A methionine in a loop, followed by two prolines and flanked by helices, marks the binding site on this VapC family toxin, part of a type II toxin-antitoxin system from Alphaproteobacteria. A 94-residue minibinder lies against it, chiefly through its second and third helices. All structures and changes in binding described here come from calculation, not experiment.

Target: MYFDGTTLITLLADPDRAAAALVGAHRRFTSPLAVIEVLAARPDAGVTEFLDAQGIELRDMPPAHRLVEFAQAEGGADVGRLLHGACAAYYEAEVFVLPPQV

Starting binder: SRRYRRRRRRRRRRRRRRREREEEEEDEADGDEITIARLIKRIIKYLISSVYAKIRSSGGKSSRRVKRILKEIKKFTDEIDDEIDRLERRRRRN

This is the structural model for those sequences.
């Protein structure tokens, strides 16, 4: 399961939601792209400590040419979202989607 | 005969037009890749600048792990630059 920056920001802000949402999430990982998104938004939230606490692996960025190819093939206006999709696809993983709050 | 020569010329013209269309489509795709790569670079450089601005506001201190992550993502922007250069050279040669 690949965790994008928006998801990490939300989970960092809500520990109870994080505990509940992560119960069924296995093989958790993220990327340097997601981490710098969190750092830009929440510089003092302890994102690296959060990754360790939740067992979320930090993997390398895919090769640049693979990201460009994926973004071109998928198209769309939201390049930021496409980049996270490309990271997940490179590692043959799904993007983790937070369940709606009930 | 004159009819045979006309049919042969028409077939050659259709093949040439098809090749020209295929070449135009390839050049357009290369241009789109360059545009996307530049947009990706811009987004990432903006994020890097935002992170450094936050570090400066907090007294210039960041953990060793954060410094390593920033170094890795900066290296990735260099890879994007190399990819743009490669695509631009390929497009010019065609």
């Amino acid at each position: 399961m690949y965790f994008d920056g928006t998801t990490l920001i939300t989970l960092l802000a809500d520990p109870d939601r994080a505990a509940a949402a992560l119960v069924g999430a296995h093989r958790r990982f993220t990327s340097p792209l997601a981490v710098i998104e969190v750092l830009a938004a929440r510089p003092d939230a302890g994102v690296t400590e959060f990754l360790d606490a939740q067992g979320i692996e930090l993997r390398d960025m895919p090769p640049a040419h693979r990201l460009v190819e994926f973004a071109q093939a998928e198209g769309g206006a939201d390049v930021g979202r496409l980049l996270h999709g490309a990271c997940a696809a490179y590692y043959e993983a799904e993007v983790f989607v937070l369940p709606p709050q009930v | 005969s004159r009819r045979y020569r006309r049919r042969r010329r028409r077939r050659r013209r259709r093949r040439r037009r098809r090749r020209e269309r295929e070449e135009e489509e390839e050049d357009e795709a290369d241009g789109d890749e360059i545009t996307i790569a530049r947009l990706i670079k811009r987004i990432i450089k903006y994020l890097i600048s935002s992170v450094y601005a936050k570090i400066r506001s907090s007294g210039g201190k960041s953990s060793r792990r954060v410094k390593r992550i920033l170094k890795e993502i900066k290296k990735f922007t260099d890879e994007i630059d190399d990819e743009i250069d490669r695509l631009e050279r390929r497009r010019r040669r065609n």

Each step mutates the current lead, initially the starting binder, and is compared with it. Mutations are carried forward only when the prediction improves.

## Step 1: Positions 37 and 83

Problem: Binder Ala37 rests against target Val68, and binder Glu83 against target His65. What does A37V+E83D do?

Solution: Computed binding goes down. Val37 keeps its contact, but Asp83 only grazes the target, and binder Glu33 loses target Val68. Aspartate may be too short, or the branched valine may crowd its neighbors.

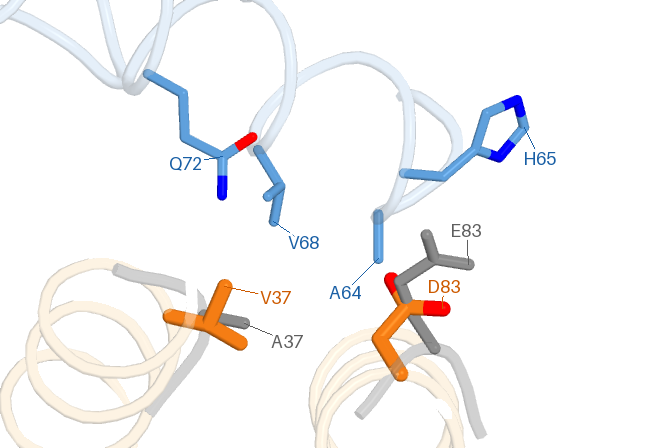
E83D and A37V near target His65 and Val68, with old side chains gray, new ones orange and target residues blue. In every panel, a dashed line is a polar contact in that particular model; the discussion ignores those that don't recur across predictions.

## Step 2: Positions 15 and 73

Problem: Binder Arg15 lies in a loop without lasting target contact, while Ile73 meets target Pro32, Ile36 and Met61. How does R15S+I73M fare?

Solution: The modelled interface improves, making this the current lead. Met73 keeps those partners and adds target Leu33. Its long, flexible chain probably fills this hydrophobic pocket better, although Ser15, still away from the target, could contribute.

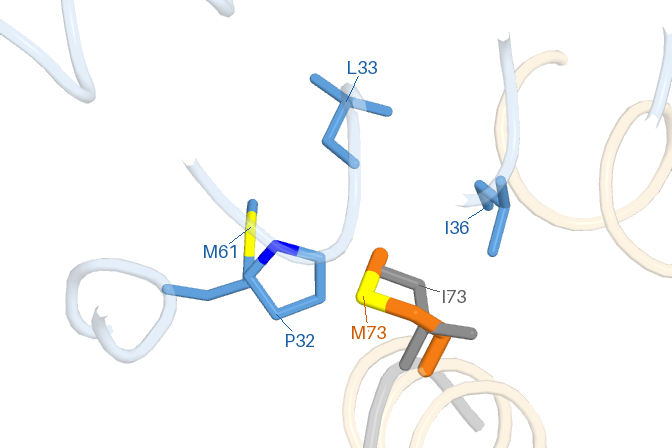
I73M with target Pro32, Leu33, Ile36 and Met61.

## Step 3: Positions 29 and 66

Problem: Binder Ala29 brushes target Gln72, and Val66 leans on target Leu39. What follows from A29D+V66I?

Solution: Computed binding holds steady. Both replacements keep the same partners, so isoleucine's extra carbon apparently finds nothing new to cover.

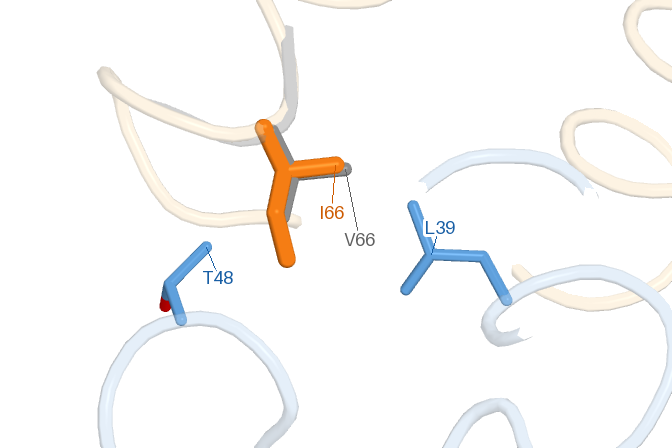
V66I with target Leu39 and Thr48.

## Step 4: Positions 54 and 73

Problem: Binder Lys54 hydrogen-bonds to the backbone of target Ala40 and touches Pro43. Binder Met73 sits among target Pro32, Leu33, Ile36 and Met61. What about K54I+M73Y?

Solution: The calculation strongly disfavors it, and the binder can no longer be placed reliably. Tyrosine may be too bulky for the pocket, and isoleucine cannot make lysine's side-chain hydrogen bond, but neither cause is isolated.

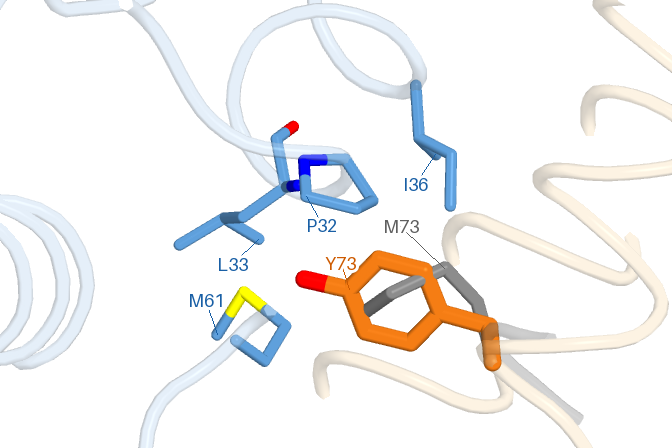
M73Y with target Pro32, Leu33, Ile36 and Met61.

## Step 5: Positions 32 and 33

Problem: Binder Asp32 skims target Gln72, and Glu33 lies against target Val68 and Gln72. Does D32E+E33K matter?

Solution: The prediction hardly moves. Glu32 hydrogen-bonds to target Gln72 and Lys33 keeps both partners, while binder Ala37 loses target Val68. An exposed hydrogen bond may gain little because water competes for it.

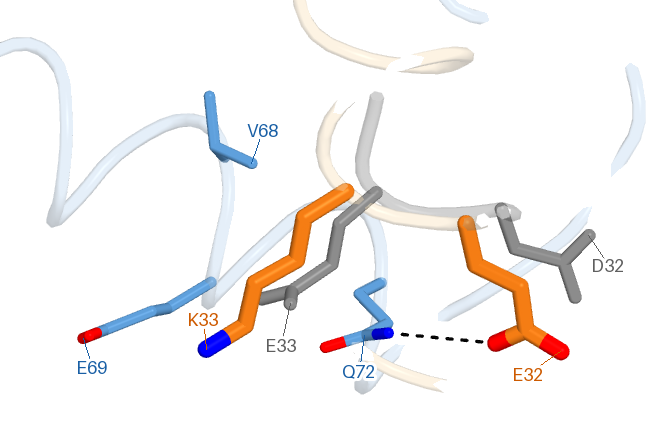
E33K and D32E near target Val68, Glu69 and Gln72.

## Step 6: Positions 69 and 79

Problem: Binder Ile69 contacts target Pro32, Val35 and Leu58, while Glu79 grazes target Pro63 and Ala64. What does I69V+E79A change?

Solution: Computed binding is essentially unchanged. Val69 gives up target Leu58, and Ala79 just brushes Ala64. The remaining hydrophobic contacts seem sufficient.

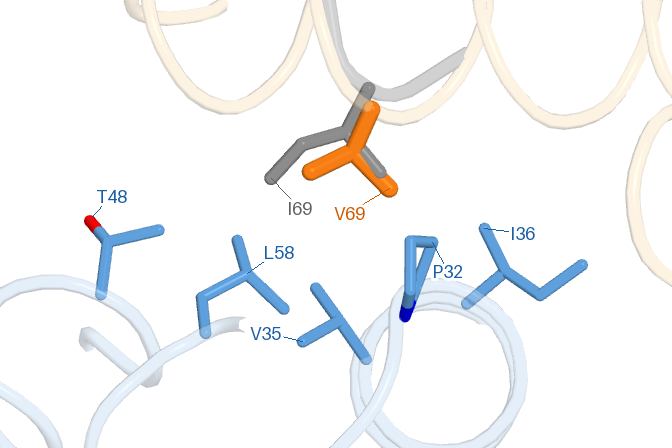
I69V with target Pro32, Val35 and Leu58.

## Step 7: Positions 69 and 83

Problem: Binder Ile69 again touches target Pro32, Val35 and Leu58, and Glu83 touches target His65. How does I69V+E83P compare?

Solution: The modelled interface deteriorates. Val69 loses target Leu58 as before, and Pro83 still meets His65. Since step 6 tolerates I69V, proline is the likelier cause, as it disrupts a helix's backbone hydrogen bonding.

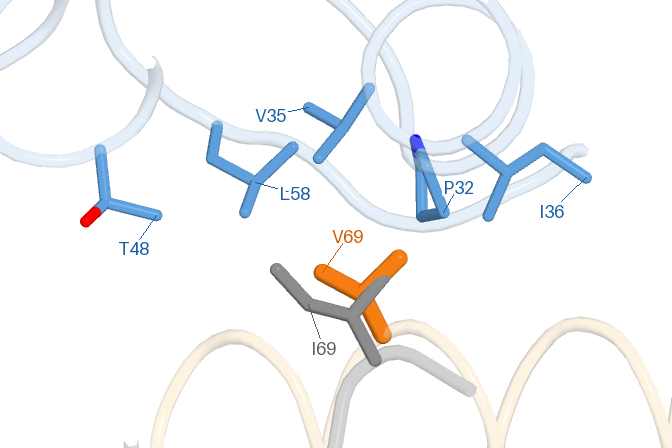
I69V beside target Pro32, Val35, Ile36 and Leu58.

## Step 8: Positions 47 and 65

Problem: Binder Leu47 covers target Ile36 and Glu37. Binder Arg65 forms a salt bridge with target Asp52 and lies against Thr48, hydrogen-bonding to its backbone. What happens with L47G+R65E?

Solution: The calculation shows no clear preference. Gly47 scarcely reaches target Ile36, and Glu65 retains only the packing against Thr48. Binder Ile40 gains target Leu67, while binder Ala37 loses Val68. The salt bridge appears dispensable.

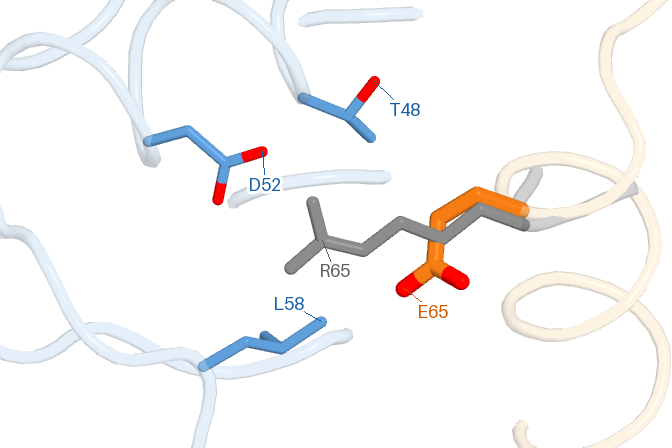
R65E with target Thr48, Asp52 and Leu58.

## Step 9: Positions 65 and 70

Problem: Binder Arg65 engages target Thr48 and Asp52, and Leu70 lightly touches target Ile36. What is the effect of R65N+L70K?

Solution: Computed binding goes down sharply. Asn65 hydrogen-bonds to target Thr48, Lys70 has no stable target contact, and binder Ile69 shifts from target Pro32 and Leu58 toward Ile36 and Leu39. Step 8 tolerates losing the arginine, so suspicion falls on lysine, whose charge may unsettle the hydrophobic packing between the binder's helices.

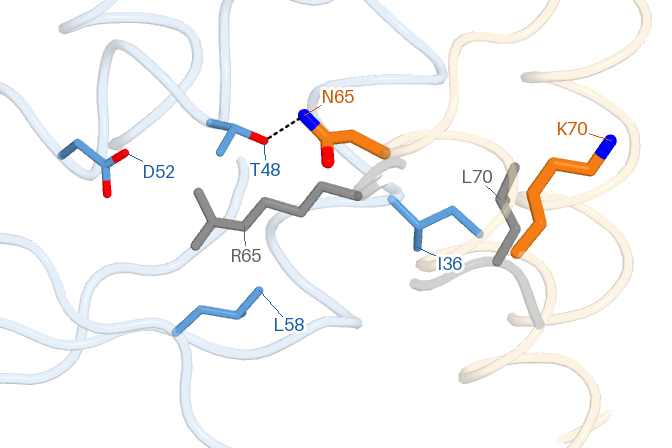
R65N and L70K with target Ile36, Thr48 and Asp52.

## Step 10: Positions 65 and 83

Problem: Binder Arg65 pairs with target Asp52 and Thr48, and Glu83 with target His65. Where does R65F+E83L lead?

Solution: The modelled interface is about as good as before. Phe65 turns to target Val35, Val47 and Leu58, and Leu83 adds Val68. Binder Ile69 trades target Leu58 for Ile36 and Leu39. Hydrophobic gains may simply offset the lost contacts.

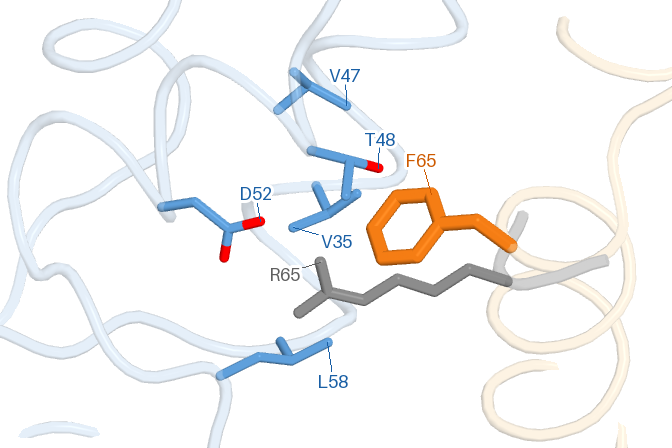
R65F with target Val35, Val47, Asp52 and Leu58.

## Step 11: Positions 76 and 83

Problem: Binder Phe76 nestles against target Met61, Ala64 and Leu67, and Glu83 against target His65. What comes of F76Y+E83R?

Solution: Computed binding stays level. Tyr76 adds a hydrogen bond to the backbone of target Pro62, and Arg83 a salt bridge to target Glu69. These may only repay the cost of shedding water.

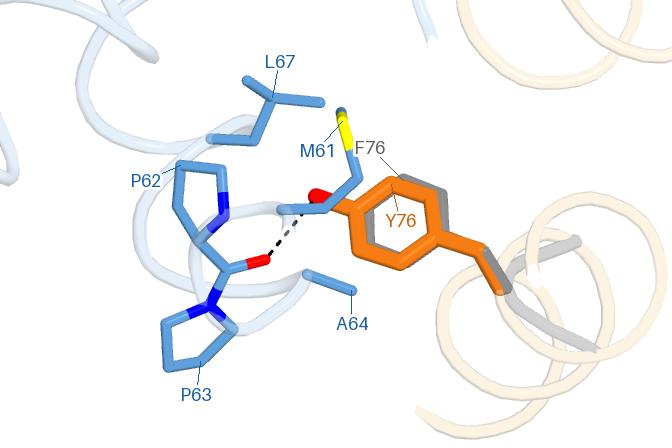
F76Y with target Met61, Pro62, Ala64 and Leu67.

## Step 12: Positions 47 and 76

Problem: Binder Leu47 meets target Ile36 and Glu37, while Phe76 meets target Met61, Ala64 and Leu67. How does L47A+F76T perform?

Solution: It is neither favored nor disfavored by the calculation. Ala47 keeps target Ile36, but Thr76 only skims Met61 and Leu67. Compensation may come from binder Ile44 reaching target Leu83, and binder Glu72 touching target Pro32 and hydrogen-bonding to the Met61 backbone.

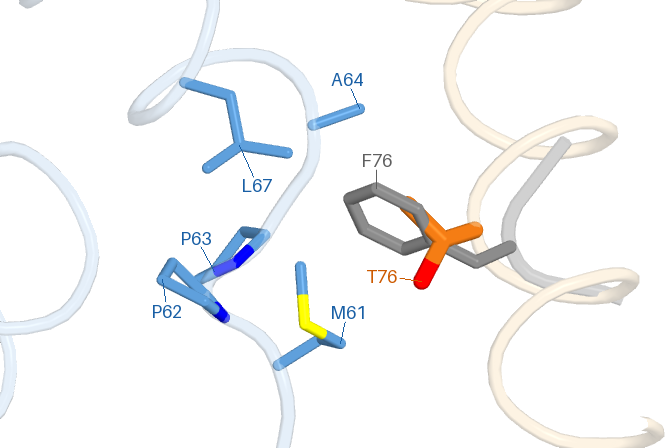
F76T with target Met61, Ala64 and Leu67.

## Step 13: Positions 20 and 33

Problem: Binder Glu20 sits in a loop clear of the target, and Glu33 touches target Val68 and Gln72. What does E20A+E33K bring?

Solution: Little changes in computed binding. Ala20 stays clear, Lys33 keeps both partners, and binder Ala37 again loses target Val68. Position 33 probably contributes through its carbon stem, whichever charge it carries.

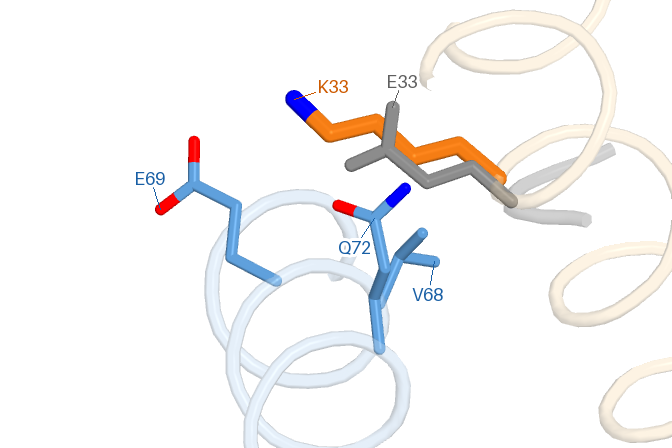
E33K with target Val68, Glu69 and Gln72.

## Step 14: Positions 39 and 79

Problem: Binder Leu39 rests on target Val79, and binder Glu79 brushes target Pro63 and Ala64. Does L39I+E79A make a difference?

Solution: The prediction is much the same. Ile39 still meets target Val79, and Ala79 grazes Ala64. Either hydrophobic isomer seems to suit position 39.

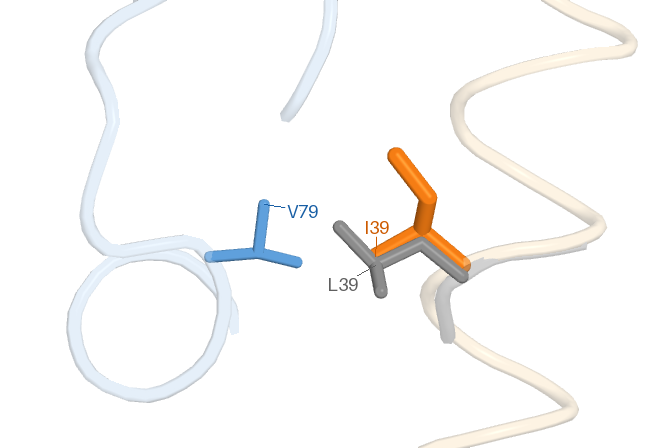
L39I with target Val79.

## Step 15: Positions 69 and 87

Problem: Binder Ile69 lies against target Pro32, Val35 and Leu58, and Leu87 just reaches target Val68. What results from I69V+L87V?

Solution: The modelled interface comes out about even. Val69 loses target Leu58 and Val87 drops out of contact, while binder Glu72 settles against target Pro32, Asp60 and the Met61 backbone. Valine again looks adequate at 69.

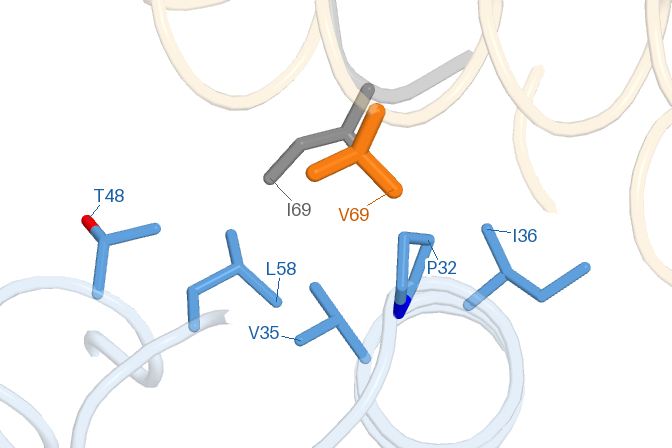
I69V among target Pro32, Val35, Thr48 and Leu58.

## Step 16: Positions 51 and 58

Problem: Binder Val51 contacts target Ile36, Leu39 and Ala40, and Ser58 grazes target Asp44. How does V51F+S58A turn out?

Solution: Computed binding shows no real shift. Phe51 keeps target Leu39 but exchanges Ile36 and Ala40 for Pro43, and Ala58 loses contact. The ring seems to be accommodated by swinging toward the edge of the site.

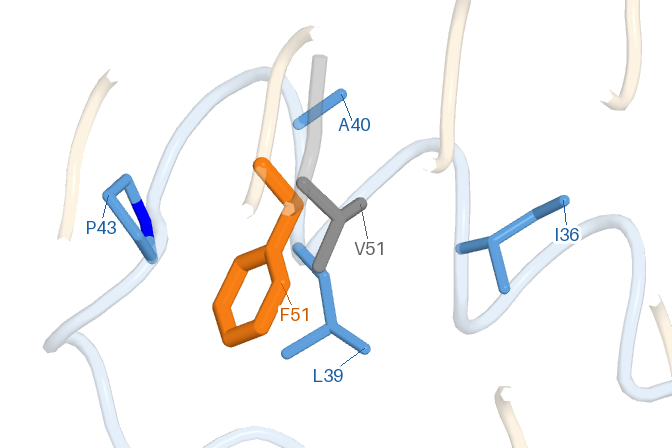
V51F with target Ile36, Leu39, Ala40 and Pro43.

## Step 17: Positions 51 and 93

Problem: Binder Val51 faces target Ile36, Leu39 and Ala40, while Arg93 has no persistent target partner. What does V51A+R93A do?

Solution: The calculation favors this pair, and it becomes the current lead. Ala51 keeps target Leu39 and Ala40. Binder Ile40 gains target Leu67, and binder Glu79 hydrogen-bonds to the backbone of target Ala64, though binder Arg65 loses its hydrogen bond to Thr48. The small alanine may let the helices seat more snugly, but a contribution from Ala93, still out of contact, cannot be excluded.

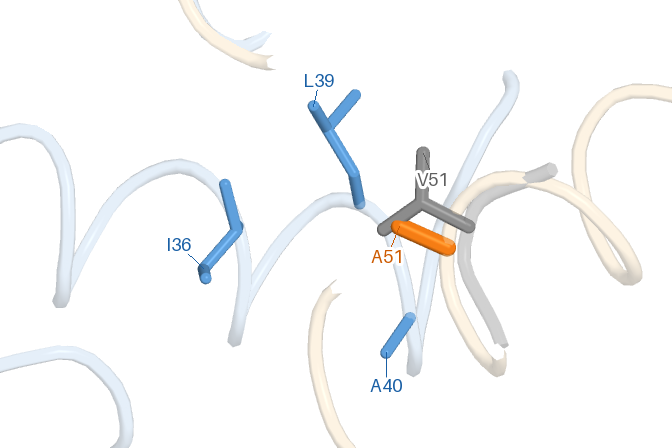
V51A with target Ile36, Leu39 and Ala40.

## Step 18: Positions 54 and 73

Problem: Binder Lys54 now lies against target Ala40 and Pro43, and Met73 against target Pro32, Leu33, Ile36 and Met61. What follows from K54R+M73L?

Solution: Computed binding goes down. Arg54 gains hydrogen bonds to the backbone of target Ala40 and Ala41, but Leu73 misses target Leu33, and binder Ile40 loses target Leu67. Leucine, like the original isoleucine, probably lacks methionine's reach, although arginine could share the blame.

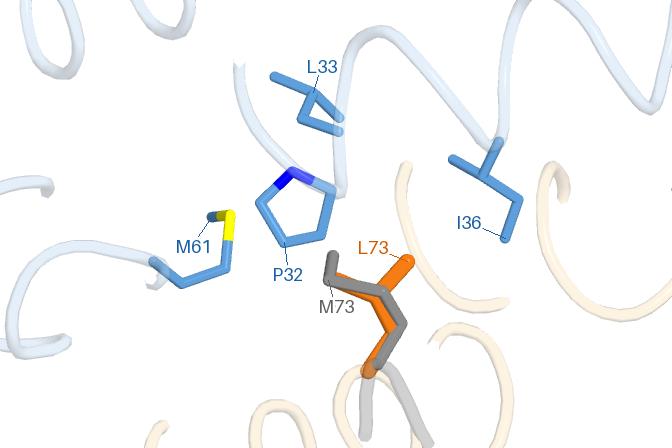
M73L with target Pro32, Leu33, Ile36 and Met61.

## What the target wants

The best design is that of step 17, carrying R15S+V51A+I73M+R93A. It is favored over the start by the calculation, and its interface is predicted with confidence.

Final binder: SRRYRRRRRRRRRRSRRRREREEEEEDEADGDEITIARLIKRIIKYLISSAYAKIRSSGGKSSRRVKRILKEMKKFTDEIDDEIDRLERRRRAN

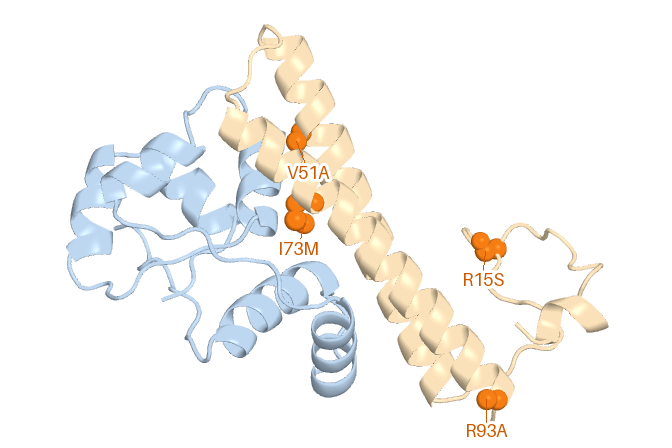
The whole final complex, with the target pale blue, the binder pale orange and side chains that differ from the start as orange spheres.

The predictions favor a largely hydrophobic face spanning two helices. Binder position 73 does best with methionine, reaching target Pro32, Leu33, Ile36 and Met61. Beside it they favor keeping Leu70, with isoleucine or valine at 69 against target Pro32 and Val35. Alanine is preferred at binder position 51, opposite target Leu39 and Ala40. Because mutations come in pairs, these preferences remain inferences.

Binder Ile36, Ile40 and Ile43, never varied, cover the target's Leu67, Val68, Ala71, Val79 and Leu83. Binder Phe76 covers target Met61 but appears replaceable, as do binder positions 33, 47 and 65. Added hydrogen bonds and salt bridges at the rim bring no clear predicted gain.

The disfavored designs suggest avoiding tyrosine or leucine at binder position 73, lysine at 70, and proline or perhaps aspartate at 83. Replacing binder Lys54 or Ala37 also calls for caution, since those mutations appear only in designs whose computed binding goes down.